Review of a nanobody design against a putative conserved protein

An aspartate on a helix marked this site, its acidic side chain lying beside a group of leucines and a short loop of proline and glycine. The target was a putative conserved protein, possibly a single domain of it, and the binder was a nanobody of 119 residues. Nothing was measured in a laboratory: every structure and outcome here came from computational prediction.

Target sequence: MCNSQTNRPIVSVFIGGFPMRVLGIDPGVTGAWAVVDCCADNKGVPPEVVQLGDLPVRTIHMSRRDTKRLDVEKLDALFADLLAPGLGIDRVVVERLTGAPGITSTTAFSLGWTAAVLDTVLTAHGWKDYKATHPSAWKRALLVPADKSAAKARATKLFRSDKHWPKEKDHNRAEAALIALYGALSKG

Starting nanobody: QVQLVESGGGLVQAGGSLRLSCTASGRTSSISAMAWFRQAPGKEREFLATVTTLFGFTYYMDSVKGRFTISRDKGKNTVYLQMDSLKPEDTAVYYCTAAERGSRDFDYWGQGTQVTVSS

Here is the predicted structure of the unmutated complex.
């Protein structure tokens, strides 16, 4: 928390000098979420990961194949708790899912399904005003190089710890934390 | 549509402890979090602590962290505030509150219970 403010208002206010608590989401079936505290006005205090986890998934059994999707029931339960008033979330930032040249129609459909689920569940919990950010925006702002391993290295430097993403597969957790940090440092 | 009733308030010596209870009744299945606030004479209401219904996440204001503990019974509509190392500055009316699922505010408020800490 910011050392200049010891008590946090329960209402969401955008007042300079207060610590910013942000939920960041790296979407997808291998995605993650992170809650980060950051004091943009106090560079001597590193940002802190308050909590994080992988997005919940389930297998949908189809007559021809199985596929993985976000588990809507578990996601709804998770967001009901994470976004409850009194936990102090000031912003929700989600990495934008868009089609890219060269992806298959099956992949584009999966991305669309995931984006719709997140939009719906966030809206149901009072967060229709969440922010969507392109990967290039948060990567440029946080000086994250393009290669896949760069996000973990950069997050470790900025948070001054790797304890929340110790394994190679944890890069999505590091990305969620960076997305949240980007949200905390962005002007409202 | 939800009623909250606090209990456990009273007079206590500085350094002592009290445990507040709050029971929710009515259409409680839609409650996502319960919390405690207090209001001292001449001051604004102050948020103290919250606990969420499903996963039990908690959050405390720094002024009470380490001295106060919020908890609830699993599957029950009762929340507690254990208050230890009480100080005269903790004298206030303590309110139980609850939030509807999907709300960004606490929608339901109890009538309050007086806590008085004597020096």
């Amino acid at each position: 928390m910011c050392n200049s403010q010891t008590n946090r208002p329960i209402v969401s206010v955008f007042i300079g000098g207060f610590p910013m608590r942000v939920l960041g989401i790296d979407p997808g079936v291998t995605g993650a979420w992170a809650v980060v505290d950051c004091c943009a006005d106090n560079k001597g205090v590193p940002p802190e990961v308050v909590q994080l986890g992988d997005l919940p998934v389930r297998t949908i059994h189809m007559s021809r194949r199985d596929t993985k999707r976000l588990d809507v029931e578990k996601l709804d339960a998770l967001f009901a708790d994470l976004l409850a008033p009194g936990l102090g979330i000031d912003r929700v930032v989600v990495e934008r899912l868009t089609g890219a040249p060269g992806i298959t129609s099956t992949t584009a459909f999966s991305l669309g399904w995931t984006a719709a689920v997140l939009d719906t569940v966030l809206t149901a919990h009072g967060w229709k005003d969440y922010k969507a950010t392109h990967p290039s925006a948060w990567k440029r702002a946080l000086l994250v190089p393009a290669d896949k391993s760069a996000a973990k290295a950069r997050a470790t430097k900025l948070f001054r710890s790797d304890k929340h993403w110790p394994k190679e597969k944890d890069h999505n957790r590091a990305e969620a934390a960076l997305i949240a940090l980007y949200g905390a440092l962005s002007k409202g | 549509q939800v009623q909250l009733v606090e209990s456990g308030g009273g007079l206590v010596q500085a350094g002592g402890s009290l445990r507040l209870s709050c029971t929710a009744s009515g259409r409680t299945s839609s409650i996502s979090a319960m919390a405690w606030f207090r209001q001292a004479p001449g001051k604004e209401r102050e948020f103290l602590a919250t606990v969420t219904t499903l996963f039990g996440f908690t959050y405390y204001m720094d002024s009470v962290k380490g001295r106060f503990t919020i908890s609830r019974d699993k599957g029950k509509n009762t929340v507690y505030l254990q208050m230890d190392s009480l100080k005269p500055e903790d004298t206030a009316v303590y309110y139980c509150t609850a939030a509807e699922r999907g709300s960004r505010d606490f929608d339901y408020w109890g009538q309050g219970t007086q806590v008085t800490v004597s020096s």

Residues are numbered sequentially along each chain, not by an antibody scheme, and all replacements were in the binder. At the start, the binder's CDR2 loop gathered around that aspartate, Asp81, while CDR3 and framework side chains lay against target Pro85 and Gly86.

The first mutant combined T52K, Y59T and D105Q. In CDR2, Thr52 had hydrogen-bonded to target Asp81 and packed against it and Leu87, and Tyr59 had rested on target Met1, Arg21 and Leu87. Asp105 in CDR3 only grazed target Pro85. Under this variant, interaction with the target was predicted to be strongly disfavoured, and the starting design remained the running best. No reliable complex emerged. Lysine may have been too long for the space threonine filled, despite a charge complementary to Asp81, but the other replacements could also have contributed.

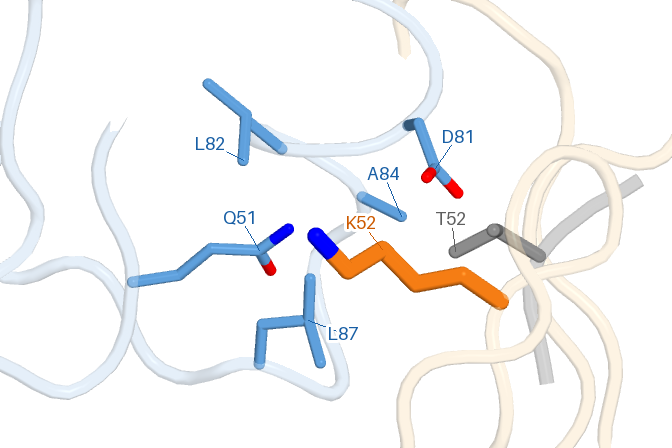
T52K near target Asp81 and Leu87, with the old side chain in gray, the new one in orange and target residues in blue. Here and below, any dashes link polar atoms that lie close in one sampled model; some don't hold up in repeat predictions, and the text doesn't count them.

The next mutant carried T53R in CDR2 with E100D and D105E in CDR3. Thr53 and Asp105 had made only glancing contact with target Asp81 and Pro85 respectively, and Glu100 had no consistent partner. Incorporating the three was predicted to boost affinity, and this became the running best. The new side chains were just as peripheral, so the contacts did not explain the gain.

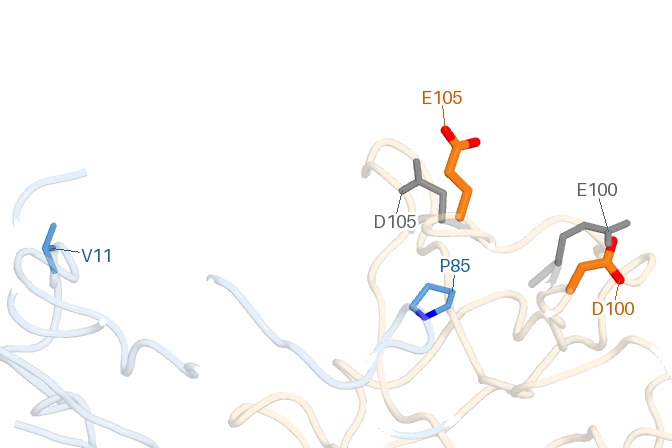
D105E and E100D, shown with target Val11 and Pro85.

T52G, E105G and F106Y were then tried together. Thr52 still held target Asp81 and Leu87, Glu105 brushed Pro85, and Phe106 in CDR3 lay against Pro85 and Gly86. In their presence, modelled binding appeared greatly diminished, and they were dropped. The binder had no dependable placement. Glycine would remove both the hydroxyl and the packing of Thr52, a plausible cause, although this position again had not changed alone.

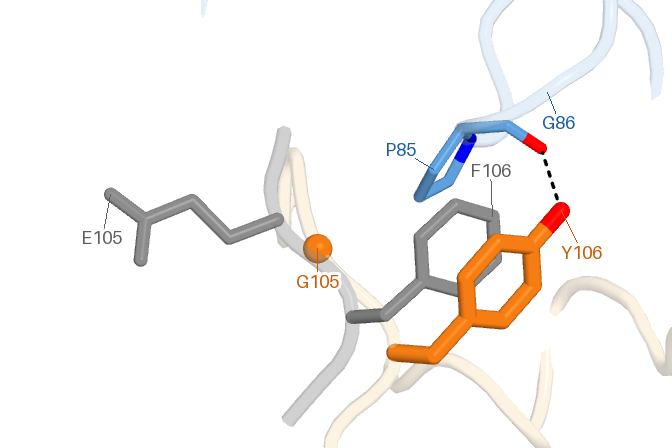
F106Y and E105G, shown with target Pro85 and Gly86.

Another mutant brought together L54E, Y59F and E105R. Leu54 in CDR2 had packed on target Ala77 and Asp81, with a backbone hydrogen bond to the latter. Tyr59 lay on target Arg21, Gly86 and Leu87, and Glu105 was at the edge of Pro85. Under this variant, the predicted interaction was favoured, and it became the running best. Glu54 kept the backbone bond but lost the packing, Phe59 kept the tyrosine's partners, and Arg105 stayed marginal. No new contact accounted for the improvement, though the backbone bond at 54 evidently survived a very different side chain.

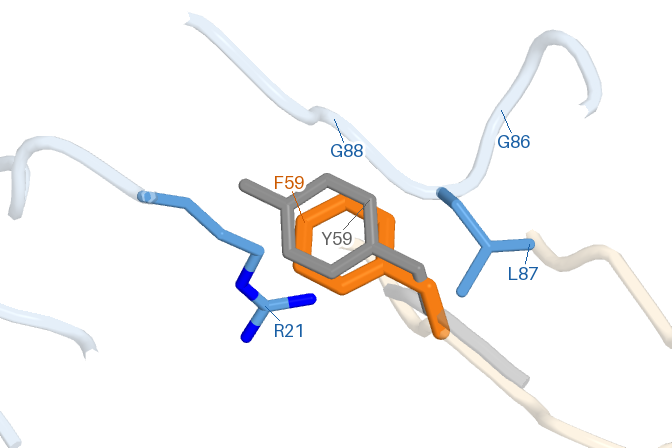
Y59F beside target Arg21, Gly86, Leu87 and Gly88.

F57R, G102L and R104P came next. Phe57 in CDR2 had packed against target Gln51, Leu78, Asp81 and Leu82. In CDR3, Gly102 skimmed target Ala124, His125 and Gly126, while Arg104 hydrogen-bonded to the Gly126 backbone and packed on Gly126 and Trp127. Incorporating these was predicted to reduce affinity sharply, and none was kept. With no credible complex to inspect, each remained suspect: arginine could have put a charge among leucines, while leucine and proline could have crowded or stiffened CDR3.

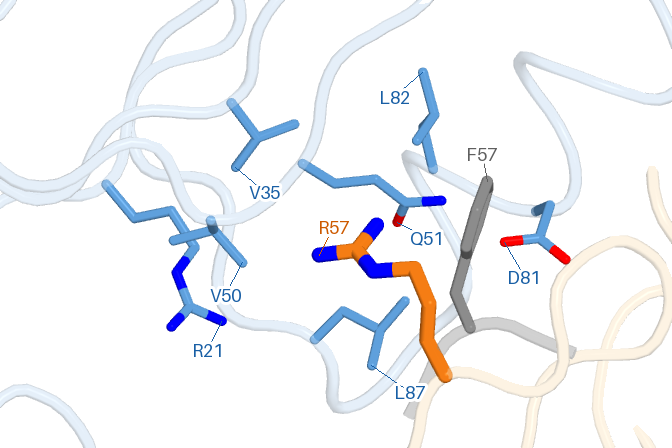
F57R among target Val35, Val50, Gln51, Asp81, Leu82 and Leu87.

R105E alone reversed the charge of a residue that scarcely reached target Pro85. In its presence, predicted binding appeared essentially unaffected, and the running best kept Arg105. Glutamate was equally remote from the target. Charge here seemed to matter little, which suggested that the earlier gain with E105R owed more to L54E, Y59F or both.

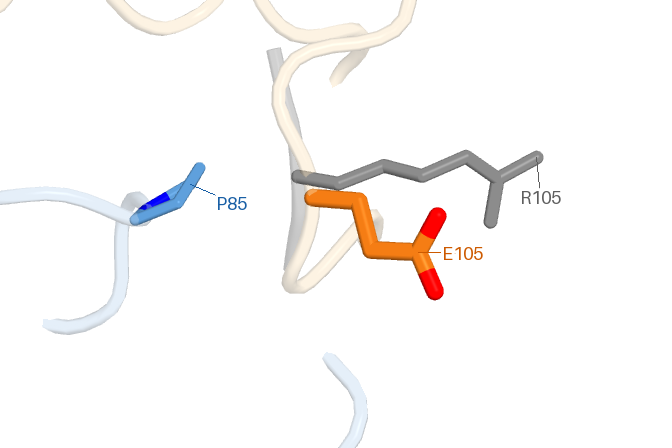
R105E next to target Pro85.

The following mutant paired F57M with S103T. Phe57 sat against target Gln51, Leu78, Asp81 and Leu82, and Ser103 in CDR3 lightly touched Pro85. Under this variant, the computed interaction was favoured, giving a new running best. The binder shifted, and Met57 reached target Val35 and Val50 on the strands, along with Gln51, Leu82 and Leu87. Binder Phe55 gained packing on target Trp33 and Gln51, and Glu54 on Asp81. In exchange, Phe59 left target Arg21 and Arg104 left Gly126. Thr103 had no steady contact, so the likelier explanation was that flexible methionine fitted the hydrophobic patch better than a rigid ring, though the pair was not separated.

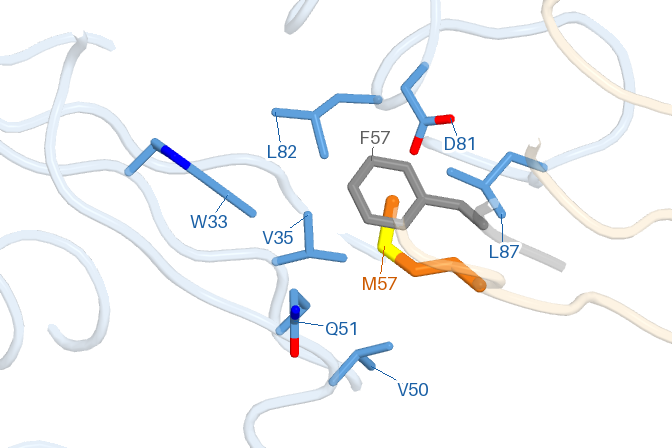
F57M with target Trp33, Val35, Val50, Gln51, Leu82 and Leu87.

E54L, M57F and F59Y restored three starting residues. Glu54 had been packed and backbone-bonded against target Asp81, Met57 lay in the patch around Val35 and Val50, and Phe59 touched Leu87 and Gly88. Incorporating these reversions was predicted to reduce affinity, and they were set aside. Leu54 regained target Ala77 and Tyr59 regained Arg21, but Phe57, while touching Trp33 and Leu78, reached neither valine. Binder Asp62 gained a bond to the target Asn3 backbone, whereas Ser32 lost Ala80, Phe55 lost Trp33, and Arg53 lost a backbone bond to Asp81. The result was consistent with methionine seating CDR2 better, without isolating that effect.

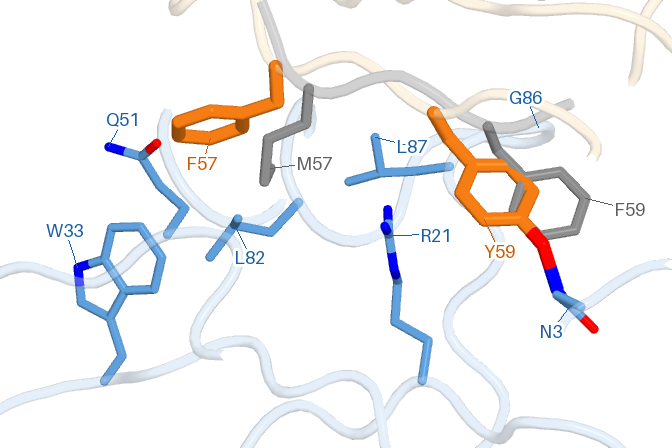
M57F and F59Y with target Arg21, Trp33, Gln51, Leu82 and Leu87.

M57K was tested alone, replacing the methionine that touched target Val35, Val50, Gln51, Leu82 and Leu87. In its presence, predicted binding appeared severely diminished, and Met57 stayed. No trustworthy complex formed. Lysine resembles methionine in length and flexibility, so the probable cost was burying a charge among nonpolar side chains, which would also fit the earlier mutant containing Arg57.

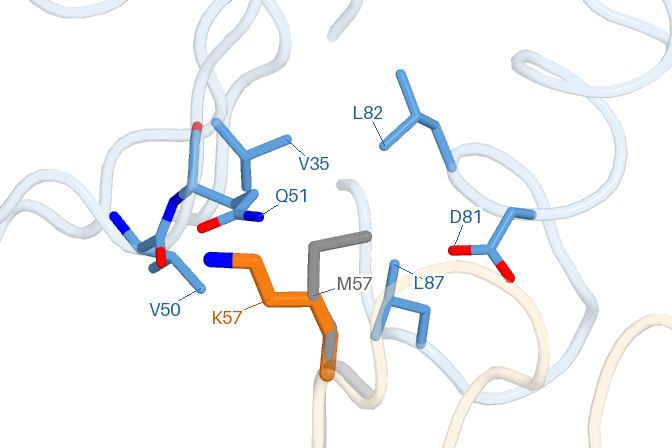
M57K laid onto the earlier design's pose, with target Val35, Val50, Leu82 and Leu87.

F59A removed the ring that rested on target Leu87 and Gly88. Under this variant, the interaction was predicted to be about unchanged, and the running best stood. Alanine still touched Leu87 but not Gly88, suggesting that the ring contributed little in this pose.

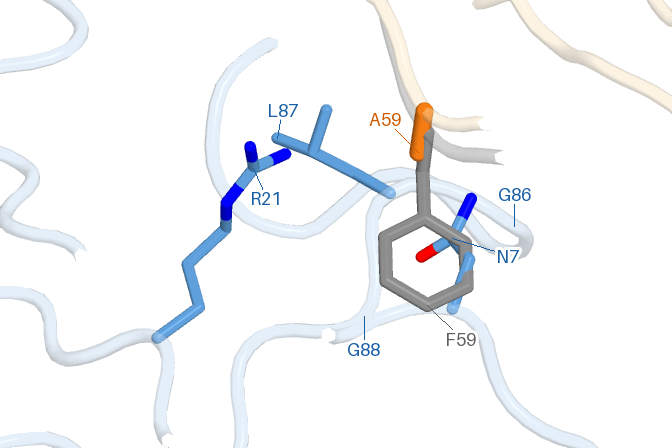
F59A near target Arg21, Gly86, Leu87 and Gly88.

F59N put a small amide in place of the same ring on target Leu87 and Gly88. Incorporating it was predicted to boost affinity, and Asn59 joined the running best. It retained the Leu87 contact and added a hydrogen bond to the backbone of target Gly86. That bond probably explained the gain, since glycine leaves its backbone accessible and neither the phenylalanine nor the alanine side chain could bond to it.

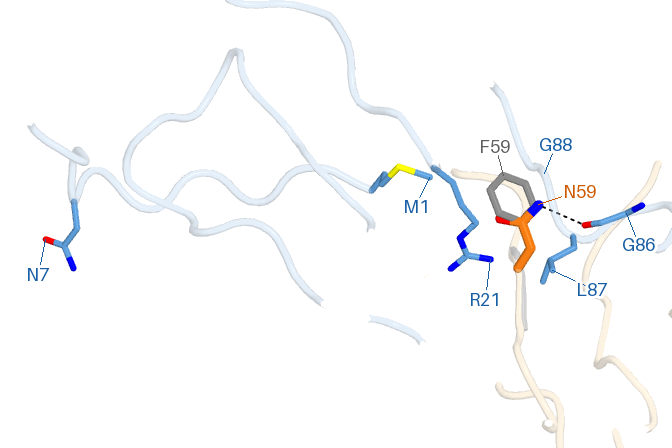
F59N near target Gly86, Leu87 and Gly88.

T58W was then combined with F106L. Thr58 in CDR2 had a backbone hydrogen bond to target Arg21, and Phe106 covered Pro85 and Gly86. In their presence, computed binding appeared much diminished, and both were discarded. Trp58 preserved the backbone bond, but Leu106 touched only Pro85, and binder Arg53 lost its backbone bond to target Asp81. Leucine may have covered the loop less well than a flat ring, although harm from the bulky tryptophan could not be excluded.

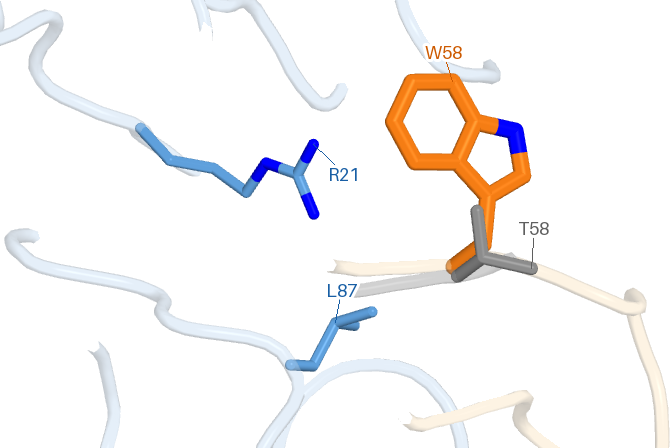
T58W beside target Arg21 and Leu87.

E54K and F55D changed adjacent CDR2 residues. Both Glu54 and Phe55 had packed on target Asp81 and bonded to it through the backbone, and Phe55 also touched Trp33, Gln51 and Leu78. Under this variant, the predicted interaction was heavily disfavoured, and the running best was retained. The binder found no convincing position. Aspartate at 55 would remove hydrophobic packing and bring a like charge near Asp81, making it the likelier cause, though Lys54 was not tested separately.

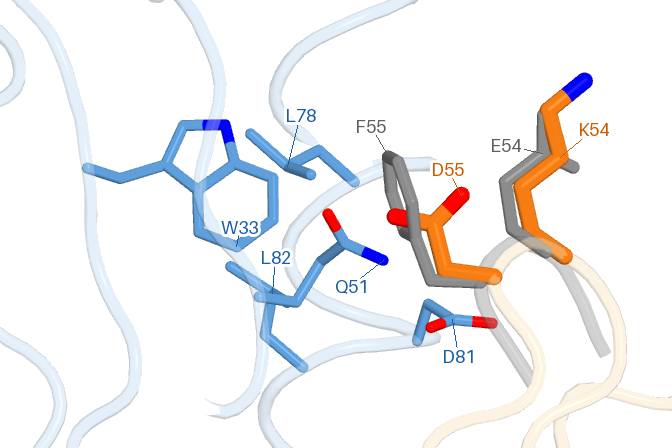
F55D and E54K laid onto the earlier design's pose, with target Trp33, Gln51, Leu78 and Asp81.

R105Y and F106I altered CDR3, where Arg105 grazed target Pro85 and Phe106 lay on Pro85 and Gly86. Incorporating them was predicted to reduce affinity greatly, and neither was kept. The pose moved, with Tyr105 now on target Val11 and Ile106 on Ile10. Binder Phe37, Met61 and Arg104 picked up target Ile10, Asn7 and Gly126 respectively, but Ser32 lost Ala80, Phe47 lost Gly86 and Phe55 lost Trp33. The new hydrophobic contacts seemed to come at the expense of a better seating on the loop and helix.

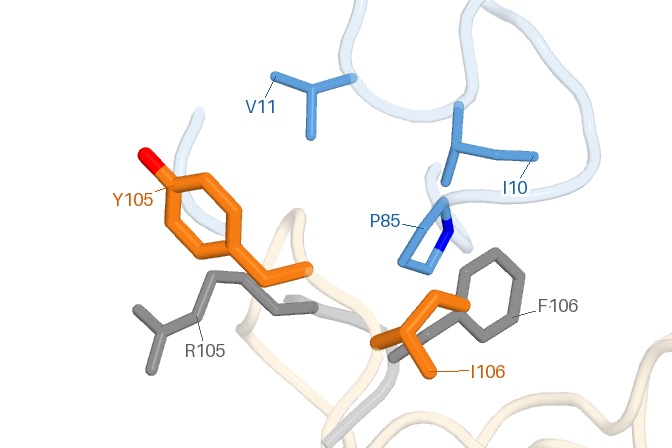
F106I and R105Y with target Ile10, Val11 and Pro85, the old binder laid onto the new pose.

F55I, A99L and F106Y formed the next mutant. Phe55 had touched target Trp33, Gln51, Leu78 and Asp81, Ala99 in CDR3 had packed on Pro85, and Phe106 on Pro85 and Gly86. In their presence, predicted binding appeared far weaker, and the running best was unchanged. Ile55 kept Leu78 and Asp81, including the backbone bond, and met Leu82, but missed Trp33 and Gln51. Leu99 added target Ala84, and Tyr106 traded its packing for a hydrogen bond to the Pro85 backbone. Despite some new contacts elsewhere, binder Phe47 and Thr50 both left target Gly86, and Ser32 left Ala80. Added bulk at 99 and 106 may have lifted the binder off the loop, but the three effects could not be separated.

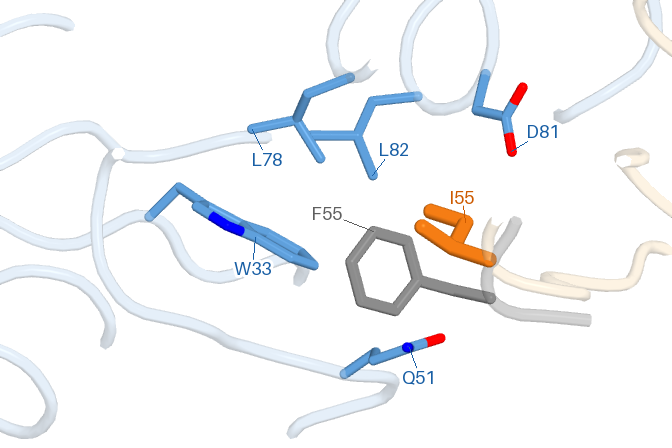
F55I among target Trp33, Gln51, Leu78, Asp81 and Leu82.

T58N replaced the threonine whose backbone bonded to target Arg21. Under this variant, the modelled interaction was essentially unaffected, and Thr58 was retained. Asparagine kept the same bond, as tryptophan had, so this contact seemed indifferent to the side chain.

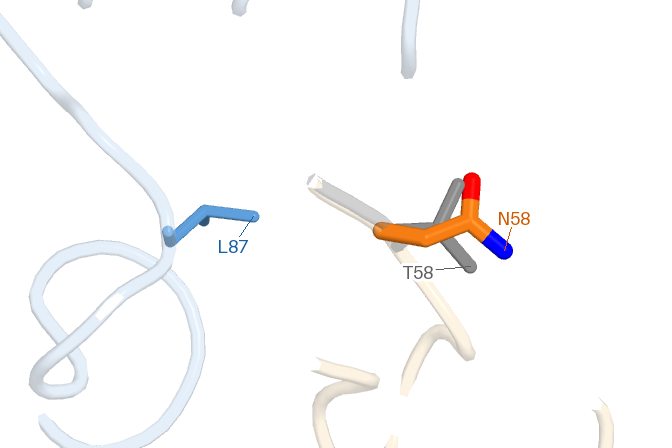
T58N shown with target Leu87.

The overall best was the design that followed F59N. It differed from the start by T53R, L54E, F57M, Y59N, E100D, S103T and D105R, and was predicted to bind far better, with a confidently modelled interface.

Final nanobody: QVQLVESGGGLVQAGGSLRLSCTASGRTSSISAMAWFRQAPGKEREFLATVTREFGMTNYMDSVKGRFTISRDKGKNTVYLQMDSLKPEDTAVYYCTAADRGTRRFDYWGQGTQVTVSS

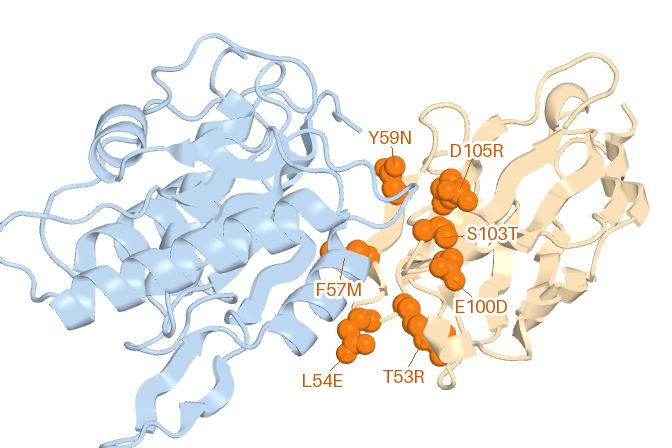
The whole final complex, with the target in pale blue, the binder in pale orange and the side chains that differ from the start as orange spheres.

The predictions favoured a CDR2 loop wrapped around target Asp81, hydrogen-bonding through Thr52 and the backbone of residues 53 to 55. Beside it, they favoured Phe55 against target Trp33 and Leu78, and a flexible, uncharged methionine at 57 reaching Val35, Val50, Leu82 and Leu87. The target's Pro85 and Gly86 loop was best served by Asn59 bonding to its backbone, with Phe47, Thr50, Ala99 and Phe106 packed against it. Binder position 58 tolerated asparagine, and 105 tolerated either charge.

The clearest thing to avoid was a positive charge at 57. Every mutant that replaced Thr52, Phe55 or Phe106 was also predicted to bind far worse, so the predictions favoured leaving them in place, with the reservation that none was ever changed alone.